Interface substitutions in a minibinder against a Eubacteriales DUF4375 domain-containing protein

The binder covers a mostly helical surface of a DUF4375 domain-containing protein from Eubacteriales, where hydrophobic, small polar and charged side chains lie beside neighbouring loops. Every binding outcome here rests on a computed assessment of a predicted structure, and neither is measured.

Target sequence: MKVKSIIKKGIEVSNDDFYLIEPELFLELNNVKDKPDFVTVFIELSSWKGTSLRSGVWTYYEATHKDQVEAVIKYLQKYSLGEEICRMYSLGNHDYCDEKYQDVFEYPKEWIKESEIIDKWIFENEENIIAYMQEIVRKNRVYFEQLFQD

Starting binder, 81 residues: GIEEEVEEIEERIEEAKEEIEEMKEEYEDLEARADDEDVSEDERKGILKEMYDIIFDISPQLRKLSRLQEKLEELEEELEE

Backbone model:
Amino acid sequence: MKVKSIIKKGIEVSNDDFYLIEPELFLELNNVKDKPDFVTVFIELSSWKGTSLRSGVWTYYEATHKDQVEAVIKYLQKYSLGEEICRMYSLGNHDYCDEKYQDVFEYPKEWIKESEIIDKWIFENEENIIAYMQEIVRKNRVYFEQLFQD
Amino acid sequence: GIEEEVEEIEERIEEAKEEIEEMKEEYEDLEARADDEDVSEDERKGILKEMYDIIFDISPQLRKLSRLQEKLEELEEELEE
């Protein structure tokens, strides 16, 4: 099912049906030039959650520049709805991208324990993450409708 | 030396491209199956879930590939000095 078709019918998909639109939304938003911060946050939360469920959240952090992680944290700190997400996302805020760690097969034990805590939380709280992501879309409805227009 | 680093980075780039290509092929196969009218609604939902999962296998690899390509360009510029 095409994201444009689902967005046009109703931008408010149920949390249980979010998986029908999230992949295409993720892919389309990645192509946006000069992304607003709420688009960036949507993309990064989607990747954080999705990577956690597939290969473990440490894979997300090693693939994501620290400056980007810190920008997401700054956004999440502005809004109380994202407080718990911000706390868990921030727990992995280390320089995983540093070449010295990517050239060895081990990260510090503390980082691995933190990643396991985050992975468990994401698994148990996926619905809350989806609800937050859908709230980003609702608050910025005009932007998303115009982006997928035509 | 730098020449050895370039060779190592080129090898990692090629390995990443091969993995990404395999995952893209799997995604395309699933997409074709999901469009099959003989597939039940329950089976289609399962296929869409698999496609969703593959997107998040591909995404971090694409980011790593981009970083490897940037590193290669830096090393090649050092060799030209």
């Amino acid at each position: 099912m095409k994201v444009k078709s689902i967005i046009k019918k109703g931008i408010e998909v149920s949390n249980d049906d979010f998986y029908l639109i999230e992949p295409e939304l993720f892919l389309e938003l990645n192509n946006v030039k000069d992304k607003p911060d709420f688009v960036t946050v949507f993309i990064e939360l989607s990747s954080w959650k999705g990577t956690s469920l597939r290969s473990g959240v440490w894979t997300y952090y090693e693939a994501t520049h620290k400056d980007q992680v810190e920008a997401v944290i700054k956004y999440l700190q502005k809004y109380s709805l994202g407080e718990e997400i911000c706390r868990m996302y921030s727990l992995g805020n280390h320089d995983y991208c540093d070449e010295k760690y990517q050239d060895v097969f081990e990260y510090p034990k503390e980082w691995i324990k933190e990643s396991e805590i985050i992975d468990k939380w994401i698994f148990e709280n996926e619905e809350n993450i989806i609800a937050y992501m859908q709230e980003i879309v609702r608050k910025n409805r005009v932007y998303f409708e115009q982006l997928f227009q035509d | 030396g730098i020449e050895e680093e370039v060779e190592e980075i080129e090898e990692r780039i090629e390995e990443a491209k091969e993995e990404i290509e395999e995952m893209k092929e799997e995604y395309e196969d699933l997409e074709a199956r999901a469009d099959d009218e003989d597939v039940s609604e329950d089976e289609r939902k399962g296929i869409l879930k698999e496609m969703y999962d593959i997107i998040f296998d591909i995404s971090p690899q694409l980011r790593k590939l981009s970083r490897l390509q940037e590193k290669l360009e830096e090393l090649e510029e050092e060799l030209e000095e």

The starting binder makes contact mainly through its second helix. Each trial alters the parent, meaning the best design so far, and all substitutions are in the binder.

Trial 1 introduces p.Leu48Met and p.Arg67Glu in helix 2, and predicted affinity falls steeply. In the parent, binder Leu48 only grazes target Leu20, whereas binder Arg67 hydrogen-bonds to the backbone of target Glu62 and Ala63 and rests against Ala63 and His65. The variant cannot be placed reliably. Glutamate cannot donate those hydrogen bonds, a plausible cause, although the two substitutions are not separated.

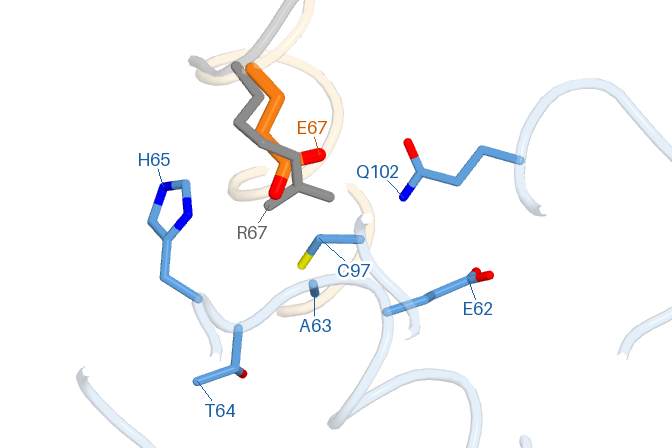
The p.Arg67Glu variant is overlaid on the parent's pose, with the old side chain gray, the new one orange, and target residues including Glu62, Ala63 and His65 blue. In every panel, a dashed line is a polar contact in that particular model; the description keeps to bonds found in a majority of the models.

Trial 2, with p.Lys45Phe and p.Arg63Tyr in helix 2, is predicted to bind worse. Binder Lys45 has only marginal contact with target Tyr19, but binder Arg63 forms a salt bridge with target Glu44, lies against Ala63 and hydrogen-bonds to Thr64. The variant's binding mode is uncertain, though tyrosine lacks the charge needed to keep that salt bridge.

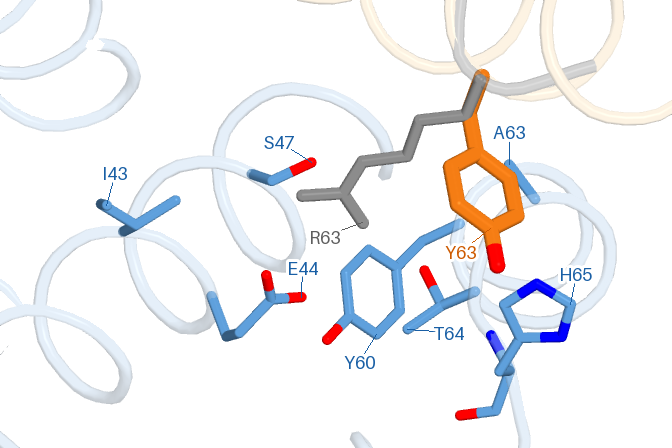
The p.Arg63Tyr variant is overlaid on the parent's pose near target Glu44, Ala63 and Thr64.

Trial 3 pairs p.Arg12Phe in helix 1 with p.Ser66Gln in helix 2 and outperforms the parent in silico. Binder position 12 gives up a salt bridge with target Asp103, and neither new side chain touches the target consistently. Elsewhere, binder Tyr27 comes to rest on target Leu27. The contacts at the substituted sites do not explain the gain. Both substitutions are carried forward.

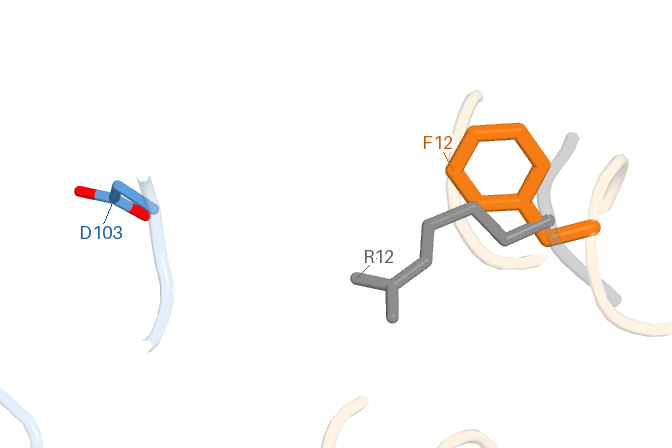
The p.Arg12Phe site is shown with target Asp103.

In trial 4, p.Tyr52Phe, p.Phe56Met and p.Pro60Arg, all in helix 2, are together expected to hurt. Without its hydroxyl, binder residue 52 loses a hydrogen bond to target Lys49, while adding contact with Phe26. Binder Met56 keeps target Phe26 and Ser47 but no longer covers Ser46 and Gly50. Binder Arg60 retains proline's contact with target Thr59 and adds hydrogen bonds to Thr51 and Ser55. These gains apparently fail to offset the losses, which include the packing of binder Tyr27 and the salt bridge from binder Asp53 to target Arg54.

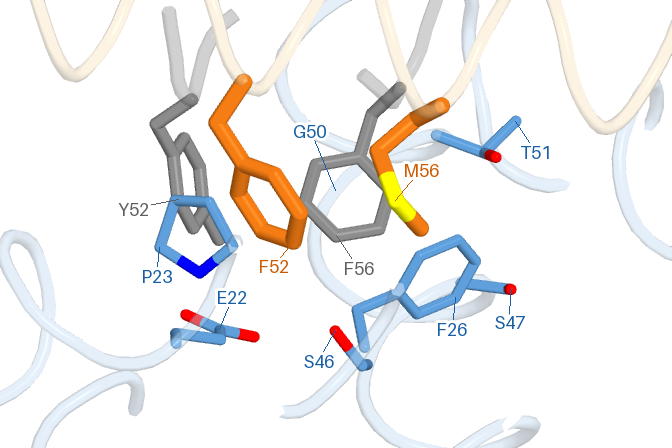
The p.Phe56Met and p.Tyr52Phe sites are shown with target Glu22, Pro23, Phe26 and Ser47.

With p.Glu31Pro in helix 1 and p.Arg44Lys in helix 2, predicted affinity is lower in trial 5. Binder Pro31 removes a negative charge near target Glu24, but binder Lys44 approaches the similarly charged target Lys2, where arginine had no lasting contact. This repulsion, or proline's tendency to disturb helices, may outweigh a new hydrogen bond from binder Arg67 to target Gln102.

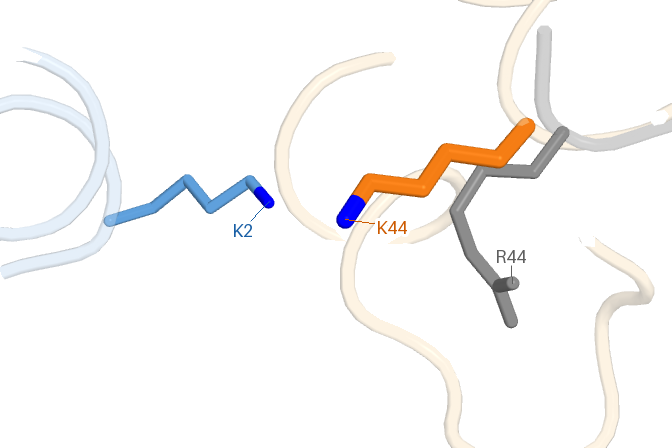
The p.Arg44Lys site is shown with target Lys2.

Trial 6 makes p.Leu48Val and p.Asp53Glu in helix 2 and underperforms badly in silico. In the parent, binder Leu48 brushes target Tyr19 and Leu20, and binder Asp53 lies against target Arg54 in a salt bridge. No dependable arrangement emerges for the variant. Glutamate keeps the charge but changes its reach, and valine favors helices less than leucine does, so either could contribute.

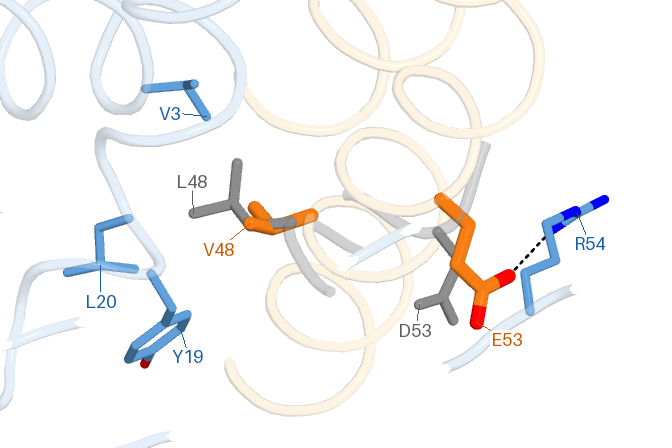
The p.Leu48Val and p.Asp53Glu sites are shown with target Tyr19, Leu20 and Arg54.

Trial 7 combines p.Ala34Gly in helix 1 with p.Leu48Ile and p.Glu70Leu in helix 2, and is predicted to bind far worse. Binder Ala34 has no stable target partner, Leu48 skims target Tyr19 and Leu20, and binder Glu70 just reaches target His65. Such light contacts do not explain why the variant lacks a reliable pose. Glycine and the beta-branched isoleucine may weaken the helices.

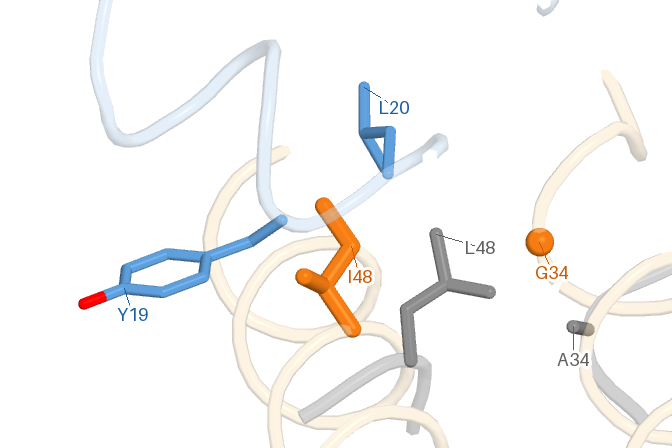
The p.Leu48Ile and p.Ala34Gly sites are shown with target Tyr19 and Leu20.

In trial 8, p.Tyr27Phe in helix 1 joins p.Ser59Ala and p.Lys71Arg in helix 2, and predicted affinity is much lower. Binder Tyr27 and Ser59 sit against target Leu27 and Phe26, respectively, while binder Lys71 has no persistent contact in this parent. Both contacting residues lose a hydroxyl, but the variant's placement is too uncertain to show whether that matters.

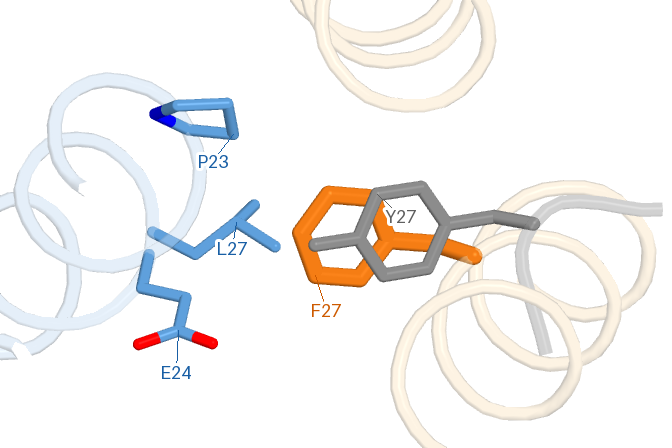
The p.Tyr27Phe site is shown with target Pro23, Glu24 and Leu27.

Trial 9 tests p.Asp35Trp in helix 1 with p.Arg67Val in helix 2, a pair expected to hurt greatly. In the parent, binder Asp35 forms a salt bridge with target Lys2, and binder Arg67 lies along target His65 and Cys97. The variant has no trustworthy pose. Tryptophan removes the charge and valine shortens the reach, so both contacts may be lost.

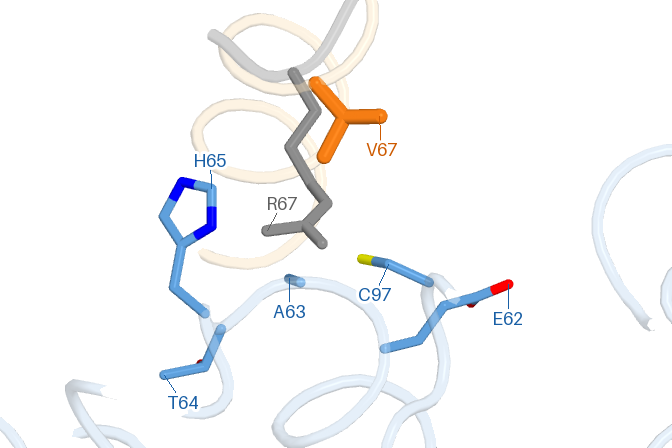
The p.Arg67Val variant is overlaid on the parent's pose near target Glu62, His65 and Cys97.

Trial 10 introduces p.Tyr52Gly, p.Asp53Asn and p.Phe56Lys in helix 2, and predicted affinity rises. Binder Gly52 gives up tyrosine's packing and hydrogen bond, only grazing target Pro23. Binder Asn53 loses the salt bridge to target Arg54 but stays against it, reaches Gly50 and hydrogen-bonds to Tyr19. Binder Lys56 covers much of phenylalanine's old surface and forms a salt bridge with target Glu22, despite the nearby positive charge of target Lys49. Lysine may suit this site by offering a nonpolar stem with a charged tip.

The pose also shifts. Binder Phe12 meets target Phe105, binder Glu26 and Lys49 form salt bridges with target Arg54 and Asp16, respectively, and binder Tyr27 leaves target Leu27. No single substitution can be credited, and all three pass into the new parent.

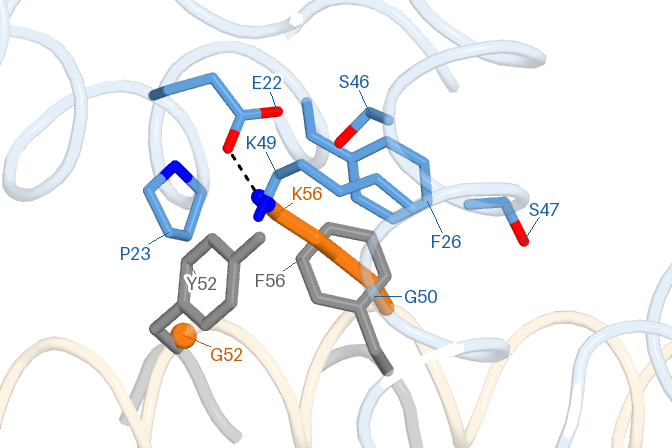
The p.Phe56Lys and p.Tyr52Gly sites are shown with target Glu22, Pro23, Phe26 and Lys49.

Trial 11, with p.Glu5Asp in helix 1 and p.Arg63Pro in helix 2, is predicted to bind much worse. The shorter binder Asp5 avoids the like charge of target Asp103, but binder Pro63 loses arginine's contacts with target Glu44, Ala63 and Thr64. Binder Lys56, Asp57 and Pro60 also lose contacts, suggesting that proline disturbs the helix as well as removing a salt bridge.

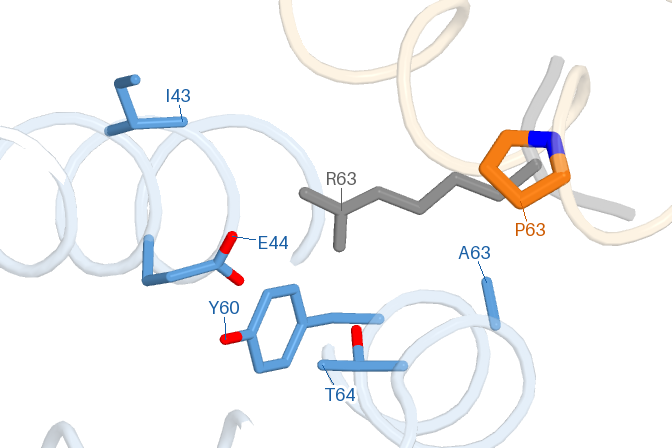
The p.Arg63Pro site is shown with target Glu44, Ala63 and Thr64.

After p.Asn53Ser and p.Ile55Val in helix 2, predicted affinity falls sharply in trial 12. Binder Asn53 contacts target Tyr19, Gly50 and Arg54 in the parent, and binder Ile55 covers the hydrophobic target residues Phe26 and Leu27. The smaller replacements may fall short of these partners, although there is no reliable pose to confirm this.

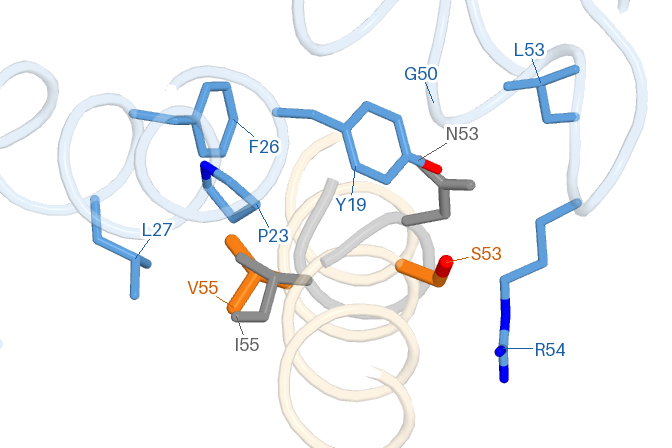
The p.Asn53Ser and p.Ile55Val sites are shown with target Tyr19, Phe26, Leu27 and Arg54.

In trial 13, p.Glu21Ala in helix 1 and p.Pro60Ile in helix 2 are together expected to help. Binder position 21 has no regular target contact before or after. Binder Ile60 keeps proline's contacts with target Thr51, Thr59 and Tyr60 and adds Ser47. Binder Lys56 moves its hydrogen bond from target Ser47 to Ser46, binder Arg67 and Leu68 gain target Cys97 and Phe105, respectively, and binder Asp57 leaves target Thr51. Fuller packing and a more regular helix are plausible reasons, though alanine may also contribute. Both substitutions are kept.

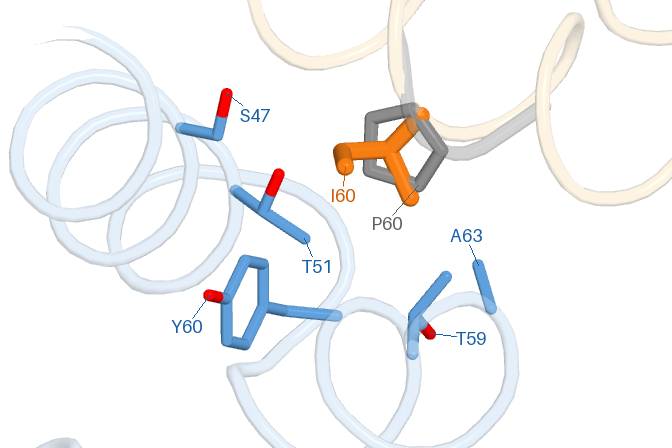
The p.Pro60Ile site is shown with target Ser47, Thr51, Thr59 and Tyr60.

Trial 14 makes p.Ile54Thr and p.Ser59Thr in helix 2, leaving predicted affinity about the same. Binder Thr54 stays against target Arg54 and adds a hydrogen bond to it, while binder Thr59 touches target Phe26 as serine did. Binder Ile60 loses contact with target Thr59, perhaps cancelling any gain. The parent is retained.

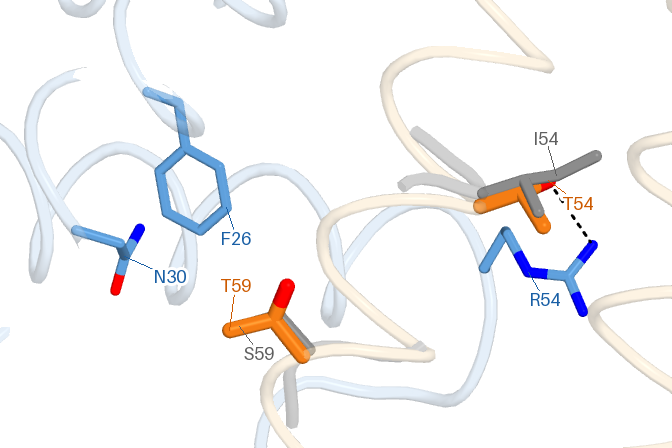
The p.Ile54Thr and p.Ser59Thr sites are shown with target Phe26, Asn30 and Arg54.

Trial 15 combines p.Glu5Gln and p.Glu26Ala in helix 1 with p.Arg63Trp in helix 2, and underperforms in silico by a wide margin. Binder Gln5 removes a like charge near target Asp103, but binder Ala26 cannot keep the salt bridge to target Arg54. Binder Trp63 still touches target Ala63 while losing the bonds to Glu44 and Thr64. Aromatic bulk appears a poor replacement for these polar contacts, though either lost salt bridge could matter.

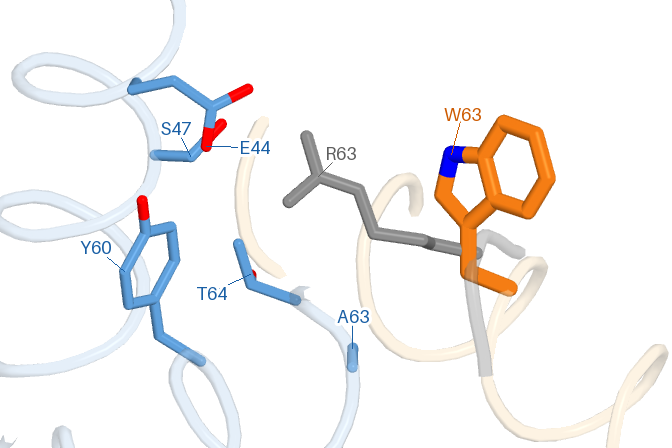
The p.Arg63Trp site is shown with target Glu44, Ala63 and Thr64.

Trial 16, with p.Glu8Tyr and p.Phe12Tyr in helix 1, is predicted to bind about as well as the parent. Binder residue 8 scarcely reaches target Asp103 in either form, and binder Tyr12 rests on target Phe105 as phenylalanine did, so the added hydroxyl seems tolerated. Neither substitution is kept.

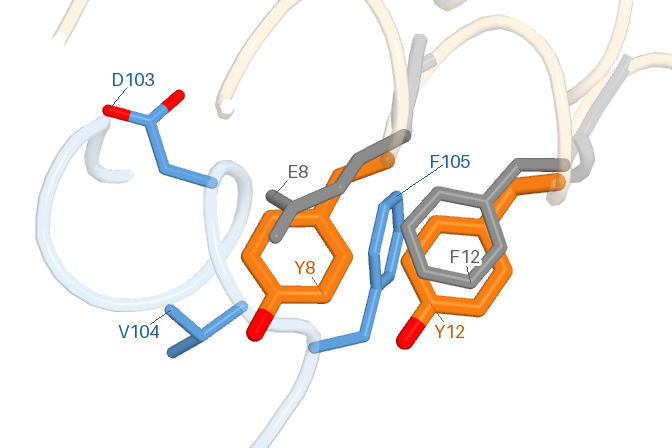
The p.Phe12Tyr and p.Glu8Tyr sites are shown with target Asp103, Val104 and Phe105.

The best design overall comes from trial 13 and is predicted to bind far better than the starting binder, with a confidently modelled interface. It carries p.Arg12Phe, p.Glu21Ala, p.Tyr52Gly, p.Asp53Asn, p.Phe56Lys, p.Pro60Ile and p.Ser66Gln.

Final binder: GIEEEVEEIEEFIEEAKEEIAEMKEEYEDLEARADDEDVSEDERKGILKEMGNIIKDISIQLRKLQRLQEKLEELEEELEE

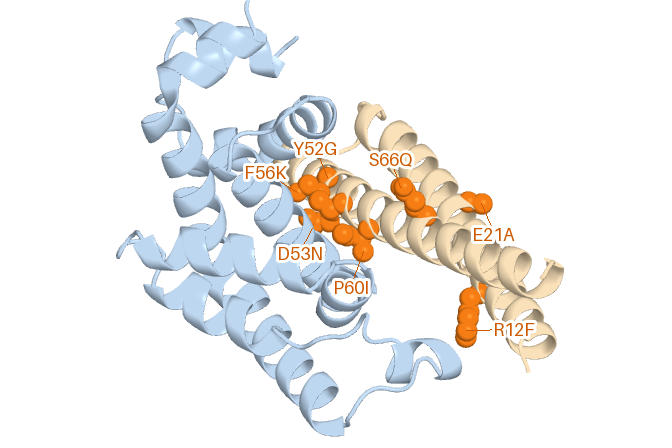
The whole final complex is shown with the target pale blue, the binder pale orange, and side chains that differ from the start as orange spheres.

The predictions favor an interface carried by binder positions 53 to 68 of helix 2. Its nonpolar contacts include binder Ile55 on target Phe26 and Leu27, and binder Ile60 among target Ser47, Thr51, Thr59 and Tyr60. Target Phe105 is met by binder Leu68 and an aromatic residue at binder position 12, either phenylalanine or tyrosine. Binder Gly52, Asn53 and Lys56 are favored as a set, with the lysine lying across target Phe26 and pairing with Glu22.

Around these contacts, the predictions favor complementary charges. Binder Glu26, Glu50 and Asp57 pair with target Arg54, binder Arg63 with target Glu44, and binder Lys64 with target Glu62, whose backbone accepts a hydrogen bond from binder Arg67. Because every trial changes several residues, individual preferences remain inferences. Within that limit, the predictions argue against replacing binder Arg63, Arg67 or the lightly contacting Leu48, shortening binder Asn53 and Ile55 together, or introducing proline into either helix.